# Shaping an antibody interface against a DUF2703 protein

The target is a bacterial DUF2703 domain-containing protein, possibly a single domain of it, and the binder is an antibody Fv. All structures shown here, and all gains, losses and neutral effects, were computed rather than measured.

Target sequence: MRLEIVWQRLTVGGGTCERCGDTGRSVREAAAELDRQLAPRGIAVRLEEKAVAPFAVAESNRVFLNGRALEDILGAEVLMNGCPSCGELLGAATDCRALRLEGRVYEALPAEFIVRAGLAEAERILAGR

Starting design: VH: EVQLVESGGGLVQPGGSLRLSCAASGFDLSNDVMSWVRQAPGKGLEWVSVIDSVDDIPYADSVKGRFTISRHNSKNTLYLQMNSLRAEDTAVYYCARGEGEWEVWGQGTTVTVSS VL: DIVMTQSPSFLSASVGDRVTITCRASQGIKKILAWYQQKPGKAPKLLIYAANKLLSGVPSRFSGSGSGTEFTLTISSLQPEDFATYYCQQLGVKKPFTFGQGTKLEIK

Structure prediction before any mutation:
């Protein structure tokens, strides 16, 4: 059994913007925490960090767990708002994805929400098997 | 060391098919943005296609419906399948990381479409 | 497609000269623009990305500027190794990404 975490981020010249990088740190932290909790339960955790090109900037900062979008797992709302750090990287005013969850808007995802989504997906796997 | 090596070029008749390969070493291309760019003899650079993490793959209008970009994760190789080739497809074909701005380009492989 | 137009198409200059190459976009592309150097028989070499960000290892005599529809590449004191063809590229903010037609820089 496997929990596959995919994080997509805008990449220009091999780097990403600060806002996306903040989510990246949360994703890596969450993957490590999920591995500690789920490996004893027979679930292997794998993290892939995937690039999107400037033409696909609207797909930046998406997180998927076994192919399911994190916002769908948590019931979060997706919105687009001003993104100075991607704007600096792209050289122009740019909007980036943010999530509304539990009444708050998150431009960079906290690791705890990624862990929560991962545990929810793990329970789905275990229940269906 | 990071490197890209194209192969599969050659002489082909109009209407024919050819598959170009781009072997990557020193990095894992499966998670990267990768591109094909071509250059006709004595002409400038022309983008062909870009593959990234999203399903919607863009192609230059001149090749759309005839060319397909793909990759094989276990072989660490990018492909360009070229069908219904025309004389105007004659060019050196480069693969590159990103849209070229990730610094790494192959040395190119030559495709000649001629009767 | 966004058309990128370079001027001049050909430029003749002497070692030590200051040269400027211009790239115009058919519509606003902000700053997501790269500059490449290409020598005969070689792949293009990236010099500048994001209009003005010089790559590590590229000599400081190269600089880029501009935004929106007009961009420049400047070589402040031309060296013998700088004789090449130069291309601008918009980096795919709108599909597809495109290159300028090139500027051939020749020794006078």
């Amino acid at each position: 059994m496997r929990l596959e975490i995919v994080w997509q981020r805008l990449t220009v010249g091999g780097g990403t913007c600060e806002r996306c990088g903040d989510t990246g740190r949360s994703v890596r932290e969450a993957a490590a925490e999920l591995d500690r909790q789920l490996a004893p339960r027979g679930i292997a955790v794998r993290l892939e960090e995937k690039a999107v090109a400037p033409f696909a900037v609207a797909e930046s900062n998406r997180v998927f767990l076994n192919g399911r979008a994190l916002e769908d797992i948590l019931g979060a709302e997706v919105l687009m708002n001003g993104c100075p750090s991607c704007g600096e990287l792209l050289g122009a005013a740019t909007d980036c994805r943010a999530l509304r969850l539990e009444g708050r808007v998150y431009e960079a995802l906290p690791a705890e929400f990624i862990v929560r989504a991962g545990l929810a997906e793990a329970e789905r796997i275990l229940a269906g098997r | 060391e990071v490197q890209l090596v194209e192969s599969g070029g050659g002489l082909v008749q109009p209407g024919g098919s050819l598959r170009l390969s781009c072997a990557a070493s020193g990095f894992d291309l499966s998670n990267d943005v990768m591109s094909w760019v071509r250059q006709a003899p004595g002409k400038g650079l022309e983008w062909v296609s870009v593959i990234d993490s999203v399903d919607d793959i863009p192609y230059a209008d001149s090749v759309k419906g005839r060319f397909t970009i793909s990759r094989h994760n276990s072989k660490n190789t990018l492909y360009l399948q070229m069908n219904s080739l025309r004389a105007e497809d004659t060019a050196v074909y480069y693969c590159a990381r990103g849209e070229g701005e990730w610094e790494v380009w192959g040395q190119g492989t030559t495709v000649t479409v001629s009767s | 497609d966004i058309v990128m137009t370079q001027s001049p198409s050909f430029l003749s200059a002497s070692v030590g000269d200051r040269v400027t190459i211009t790239c115009r976009a058919s519509q606003g592309i902000k700053k997501i623009l790269a500059w490449y150097q290409q020598k005969p028989g070689k792949a293009p070499k990236l010099l500048i990305y994001a209009a003005n960000k010089l790559l590590s290892g590229v000599p400081s005599r190269f600089s880029g500027s501009g935004s929106g529809t007009e961009f420049t590449l400047t070589i402040s004191s031309l060296q013998p190794e700088d004789f090449a063809t130069y291309y601008c590229q918009q980096l795919g903010v709108k599909k597809p990404f495109t290159f300028g037609q090139g500027t051939k820089l020749e020794i006078k």

Numbering is sequential along each chain, not by an antibody scheme. Binder residues are marked VH or VL, and unmarked residues belong to the target.

The site centred on a strand and loop running from Glu48 to Ala56, which faced CDR-H1 and CDR-H2. CDR-H3 met the loop from Thr11 to Gly14, while CDR-L1 met Leu90, Gly91 and Ala92.

## 1. VH V50D + VH P58T

This pair probably caused a large loss in affinity. VH Val50 and VH Pro58, both in CDR-H2, had rested against Phe55, but the mutant could not be placed reliably on the target. A carboxylate and a hydroxyl are plausibly poor neighbours for that aromatic ring, though neither substitution was tested alone.

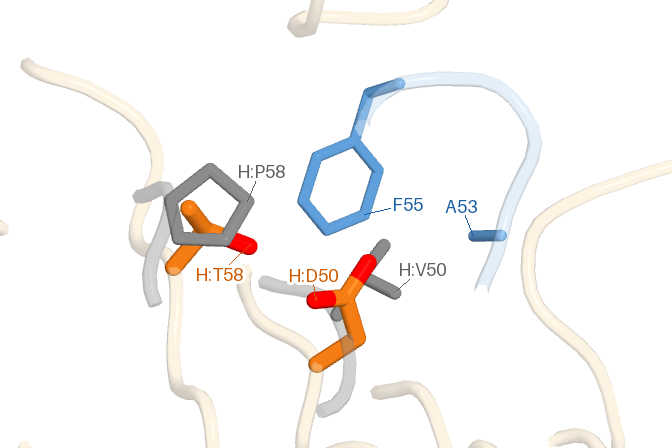
VH V50D + VH P58T laid onto the earlier pose near Ala53 and Phe55, with old side chains gray, new ones orange and target residues blue. Dashes in these pictures mark polar contacts in a single prediction; the description keeps to bonds found in a majority of the models.

## 2. VL I32K

Once VL I32K was made, the binder was predicted to grip far more loosely than the best design so far. VL Ile32, in CDR-L1, had lain against Leu90 and shared a backbone hydrogen bond with it. With lysine, no dependable binding mode emerged, suggesting that this nonpolar patch accommodated a charge poorly.

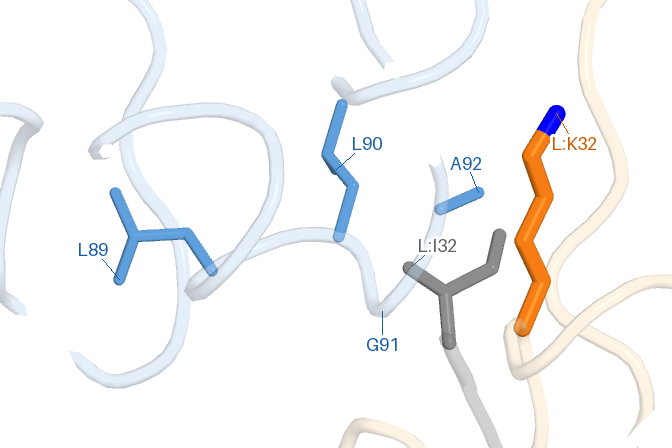
VL I32K beside Leu89, Leu90, Gly91 and Ala92.

## 3. VH G100Y

In the model, VH G100Y behaved as a severely compromised binder. VH Gly100 had made no lasting target contact, yet tyrosine left the complex uncertain. CDR-H3 may have needed glycine's small size or backbone freedom to position VH Glu101 and VH Trp102, which did reach the target.

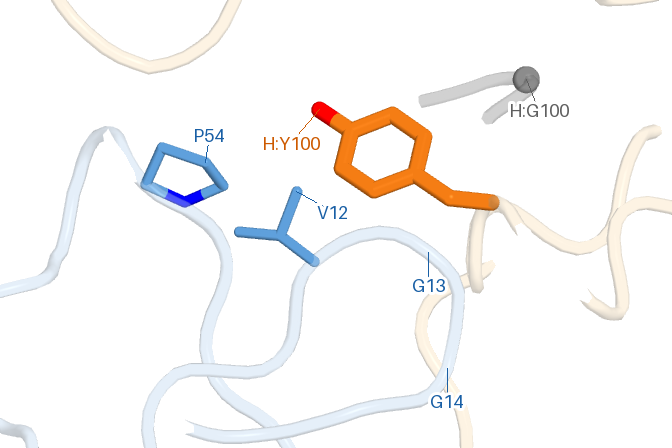
VH G100Y laid onto the earlier pose near Val12, Gly13, Gly14 and Pro54.

## 4. VH D52T + VL L91M

The predicted result of this pair was poorer binding. VH Asp52, in CDR-H2, had hydrogen-bonded to the Ala53 backbone and contacted Val52 and Phe55. Threonine kept Phe55 but bonded to the Ala51 backbone instead. In CDR-L3, VL Met91 only grazed Pro54, as leucine had.

Elsewhere, VH Ser53 gained a hydrogen bond to Gln8, but VH Glu101 lost its bond to Gly13, and VH Asp28 approached the like-charged Glu48. These shifts may have outweighed the new bonds.

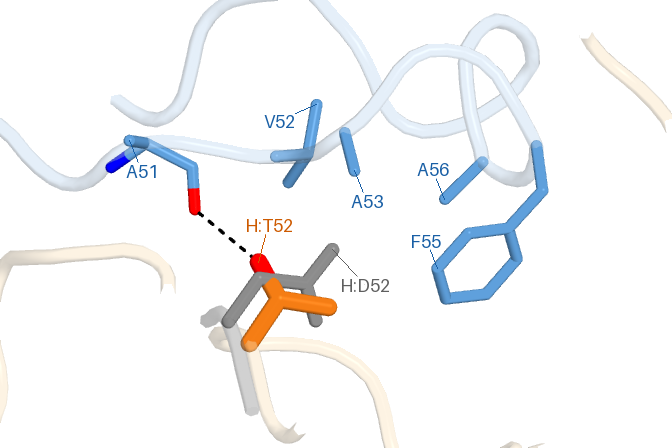
VH D52T beside the target stretch from Ala51 to Ala56.

## 5. VH V33I + VL K53H

This mutant's affinity was estimated to be lower than that of the best design so far. In CDR-H1, VH Ile33 touched Ala51, Val52 and Ala53 just as valine had. Neither lysine nor histidine at VL 53, in CDR-L2, held a steady contact. VH Val54 moved from Ala56 to Gln8, which VH Ser53 left, but these small changes did not clearly explain the loss.

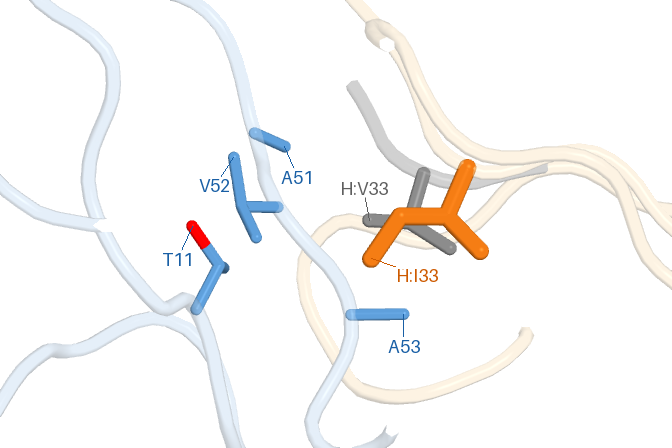
VH V33I beside Thr11, Ala51, Val52 and Ala53.

## 6. VL L91N + VL G92A

Predicted affinity after these CDR-L3 substitutions was sharply reduced. VL Leu91 had only brushed Pro54, and VL Gly92 had brushed Pro54 and Phe55. The mutant had no well-defined placement. With so little direct contact to lose, a change in loop shape was a possible cause.

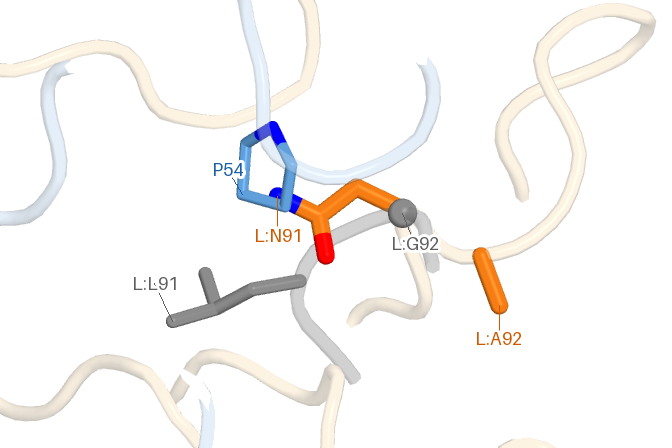
VL L91N + VL G92A near Pro54.

## 7. VL K31Y + VL L91Y

Introducing these tyrosines probably cost a great deal of affinity. VL Lys31, in CDR-L1, had lain against Gly91, while VL Leu91 sat at the edge of Pro54. No trustworthy complex was obtained. Either ring might have crowded the interface, but their effects could not be separated.

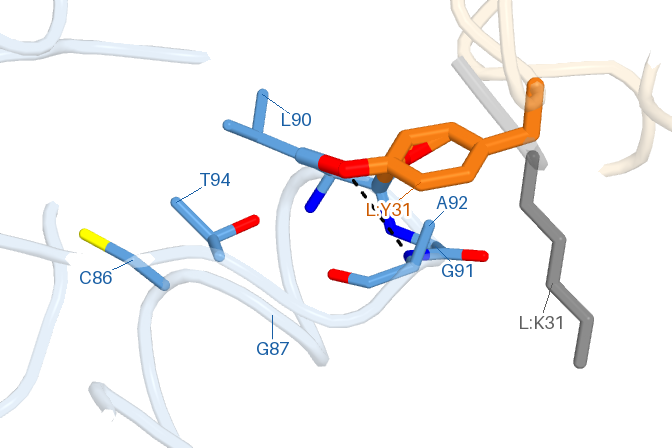
VL K31Y near Cys86, Gly87, Leu90, Gly91, Ala92 and Thr94.

## 8. VL G92K

With VL G92K, the binder was expected to hold the target much more loosely than the best design so far. Glycine's light contact with Pro54 and Phe55 gave way to an unresolved binding mode. As with the alanine-containing mutant, this suggested that CDR-L3 needed glycine here, since it can adopt backbone angles that other residues resist.

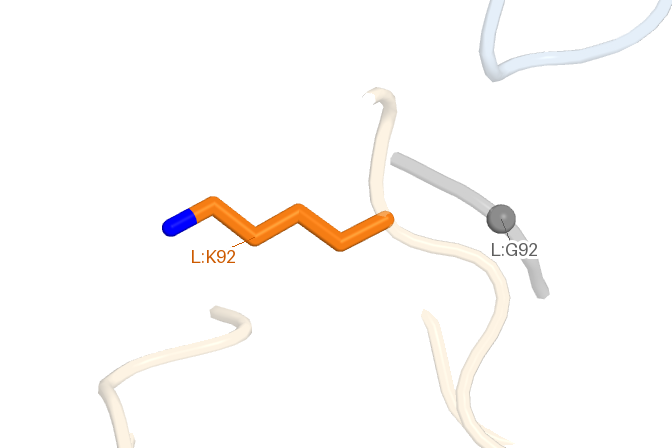
VL G92K laid onto the earlier pose, with no target residue close enough to draw.

## 9. VH S53G + VH D56N

This CDR-H2 mutant behaved as an improved binder in the model, and both substitutions were carried forward. VH Gly53 gave up serine's contacts with Gln8 and Lys50 and its side-chain hydrogen bond to Ala51, but kept the backbone-to-backbone bond with Ala51. VH Asn56 settled against Phe55 and Ala56, whereas aspartate had only skimmed Phe55.

VH Val54 left Ala56 for Gln8 and Lys50, while VH Asp52 lost Phe55 and VH Val33 lost Val52. Removing a side chain may have let the loop reseat, and a neutral amide may have suited Phe55 better than a charge. The gain belonged to the pair.

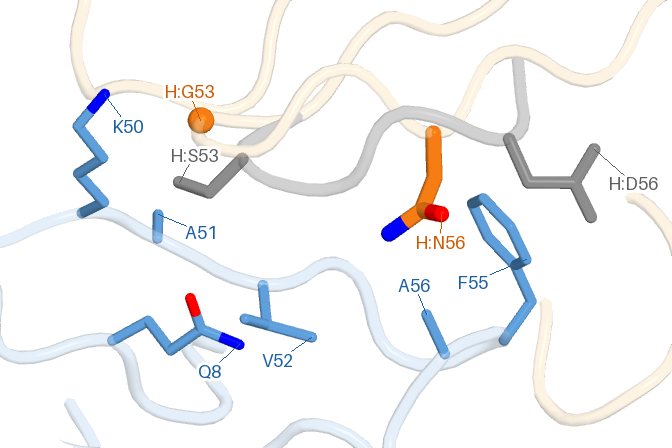
VH S53G + VH D56N beside Gln8, Lys50, Ala51, Val52, Phe55 and Ala56.

## 10. VH V54I + VL K31R

The computed outcome was improved binding, and this mutant became the best design so far. VH Ile54 kept valine's contacts with Gln8, Lys50 and Val52 and also reached Glu59. VL Lys31 had by now formed a salt bridge with Glu88, which arginine gave up for a faint contact with Gly91. Fuller packing by isoleucine was a plausible source of the gain, although no mutant isolated it.

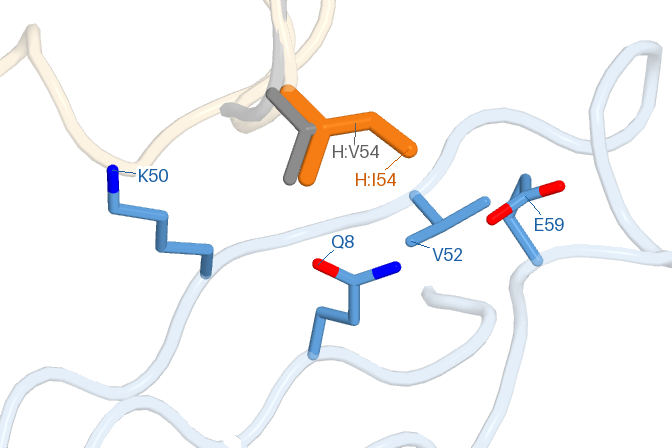
VH V54I among Gln8, Lys50, Val52 and Glu59.

## 11. VH G53V

The affinity of VH G53V was estimated to be far below that of the best design so far. Glycine had bonded backbone to backbone with Ala51, whereas the valine mutant found no convincing fit. A branched side chain probably lacked room so close to the target strand.

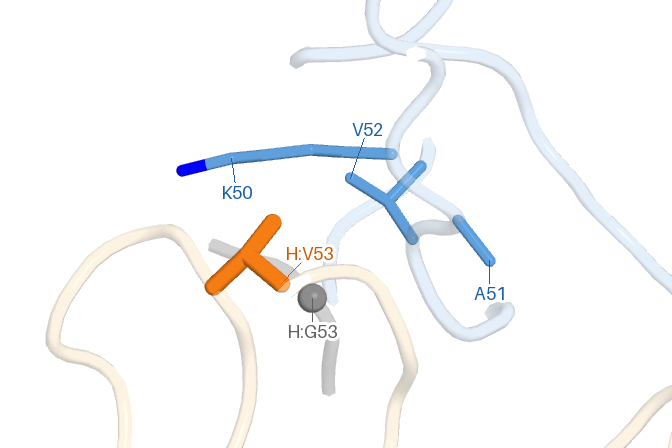
VH G53V beside Lys50, Ala51 and Val52.

## 12. VH G53S + VL F97P

After this pair, modelled affinity fell steeply. The restored VH Ser53 kept the backbone bond to Ala51, regained its side-chain bond there, and touched Lys50 and Ala51. Neither residue at VL 97, in CDR-L3, steadily contacted the target.

VL Leu91 gained Val12, but VH Asn31 and VH Ile54 lost Lys50, and VH Glu101 lost its bond to Gly13. Serine had been accommodated in the starting design, so proline may have contributed by distorting CDR-L3.

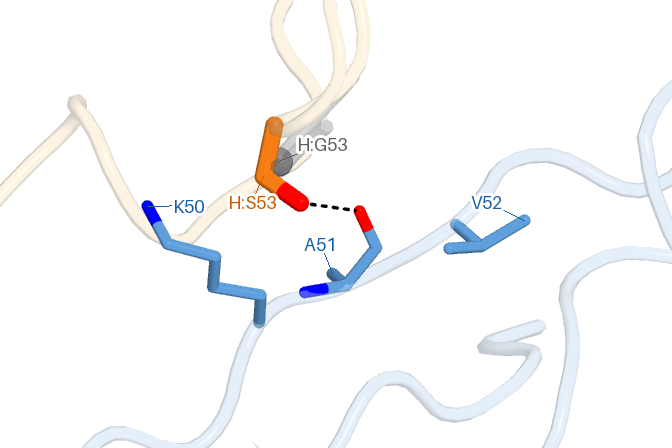
VH G53S beside Lys50, Ala51 and Val52.

## 13. VH G53K + VL V93L

These substitutions probably brought a major drop in affinity. VH Gly53 had been bonded to Ala51, and VL Val93, in CDR-L3, had been in marginal contact with Pro54. The mutant's position on the target was uncertain. The result fitted limited space at VH 53, though leucine could also have contributed.

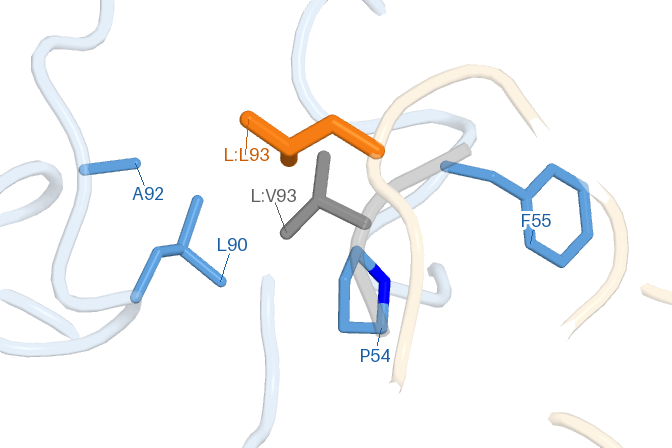
VL V93L near Pro54, Phe55, Leu90 and Ala92.

## 14. VH D52F + VL K94W

With these aromatic residues, the predicted grip was far looser than that of the best design so far. VH Asp52 had contacted Val52 and Ala53 and hydrogen-bonded to the Ala53 backbone, while VL Lys94, in CDR-L3, had grazed Phe55. No reliable complex formed in the model. Phenylalanine cannot supply that bond, and either ring may have been too bulky.

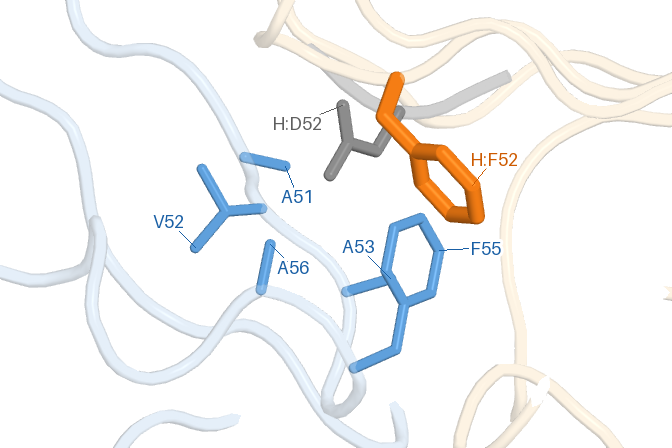
VH D52F beside the target stretch from Ala51 to Ala56.

## 15. VL K30D

VL K30D behaved as a stronger binder in the prediction and was carried forward. Lysine and aspartate at this CDR-L1 position both rested against Ala92, so the contacts did not explain the gain. Reversing the charge may have eased repulsion within a loop that also held VL Arg31.

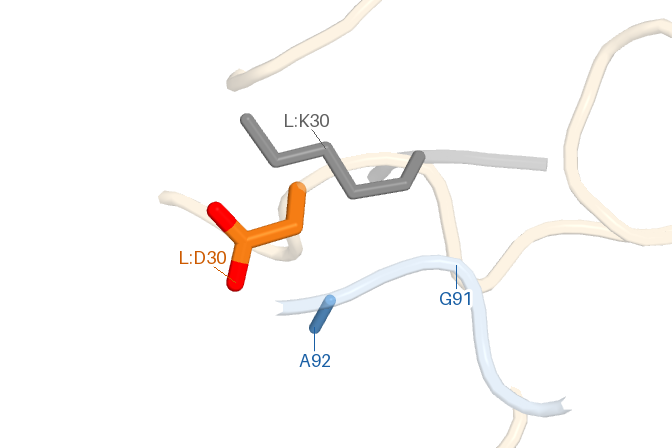
VL K30D beside Gly91 and Ala92.

## 16. VH V33D + VL I32K

The prediction for this pair was much poorer binding. VH Asp33 kept valine's contact with Ala53 but lost Ala51. VL Lys32 touched Ala92, as isoleucine had by this stage. VL Phe97 gained Phe55, but VH Asp52 lost its hold on Ala53, and VH Glu101 lost its bond to Gly13. Both substitutions put charges against nonpolar surfaces, and VL I32K had already fared badly alone.

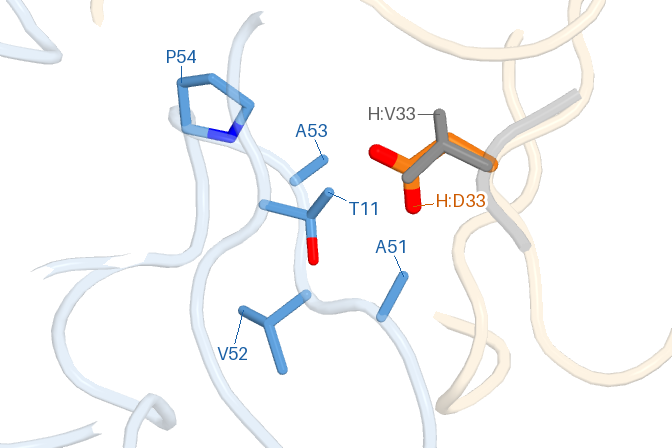
VH V33D near Thr11, Ala51, Val52, Ala53 and Pro54.

## What this target wants from a binder

The best design overall was mutant 15, carrying VH S53G + VH V54I + VH D56N + VL K30D + VL K31R. It was predicted to bind far better than the starting design, with a confidently modelled interface.

Final design: VH: EVQLVESGGGLVQPGGSLRLSCAASGFDLSNDVMSWVRQAPGKGLEWVSVIDGIDNIPYADSVKGRFTISRHNSKNTLYLQMNSLRAEDTAVYYCARGEGEWEVWGQGTTVTVSS VL: DIVMTQSPSFLSASVGDRVTITCRASQGIDRILAWYQQKPGKAPKLLIYAANKLLSGVPSRFSGSGSGTEFTLTISSLQPEDFATYYCQQLGVKKPFTFGQGTKLEIK

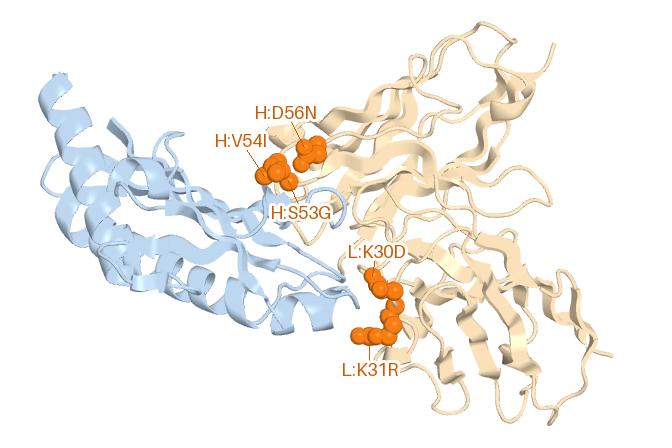
The final complex, with the target pale blue, the binder pale orange and side chains that differ from the start as orange spheres.

The predictions favored close recognition of the target's backbone. VH Asn31 and VH Gly53 hydrogen-bonded to Ala51, VH Asp52 to Ala53, and VH Glu101 to Gly13, with VH Trp102 lying alongside. In the final model, VL Arg31 also bonded to Gly91 and VL Gly92 to Phe55, while VL Lys53 formed a salt bridge with Glu88.

Around these bonds, the predictions favored uncharged, modestly sized side chains: VH Val50, VH Pro58 and VH Asn56 at Phe55, VH Val33 at Ala51 and Ala53, VH Ile54 between Gln8 and Glu59, and VL Ile32 at Ala92. At VL 30, aspartate was preferred to lysine.

The clearest things to avoid, each tested alone, were lysine at VL 32 and larger residues in place of VH Gly53, VH Gly100 or VL Gly92. Paired substitutions also argued, less directly, against acids at VH 33 or VH 50, replacing VH Asp52, and adding aromatic bulk to CDR-L3.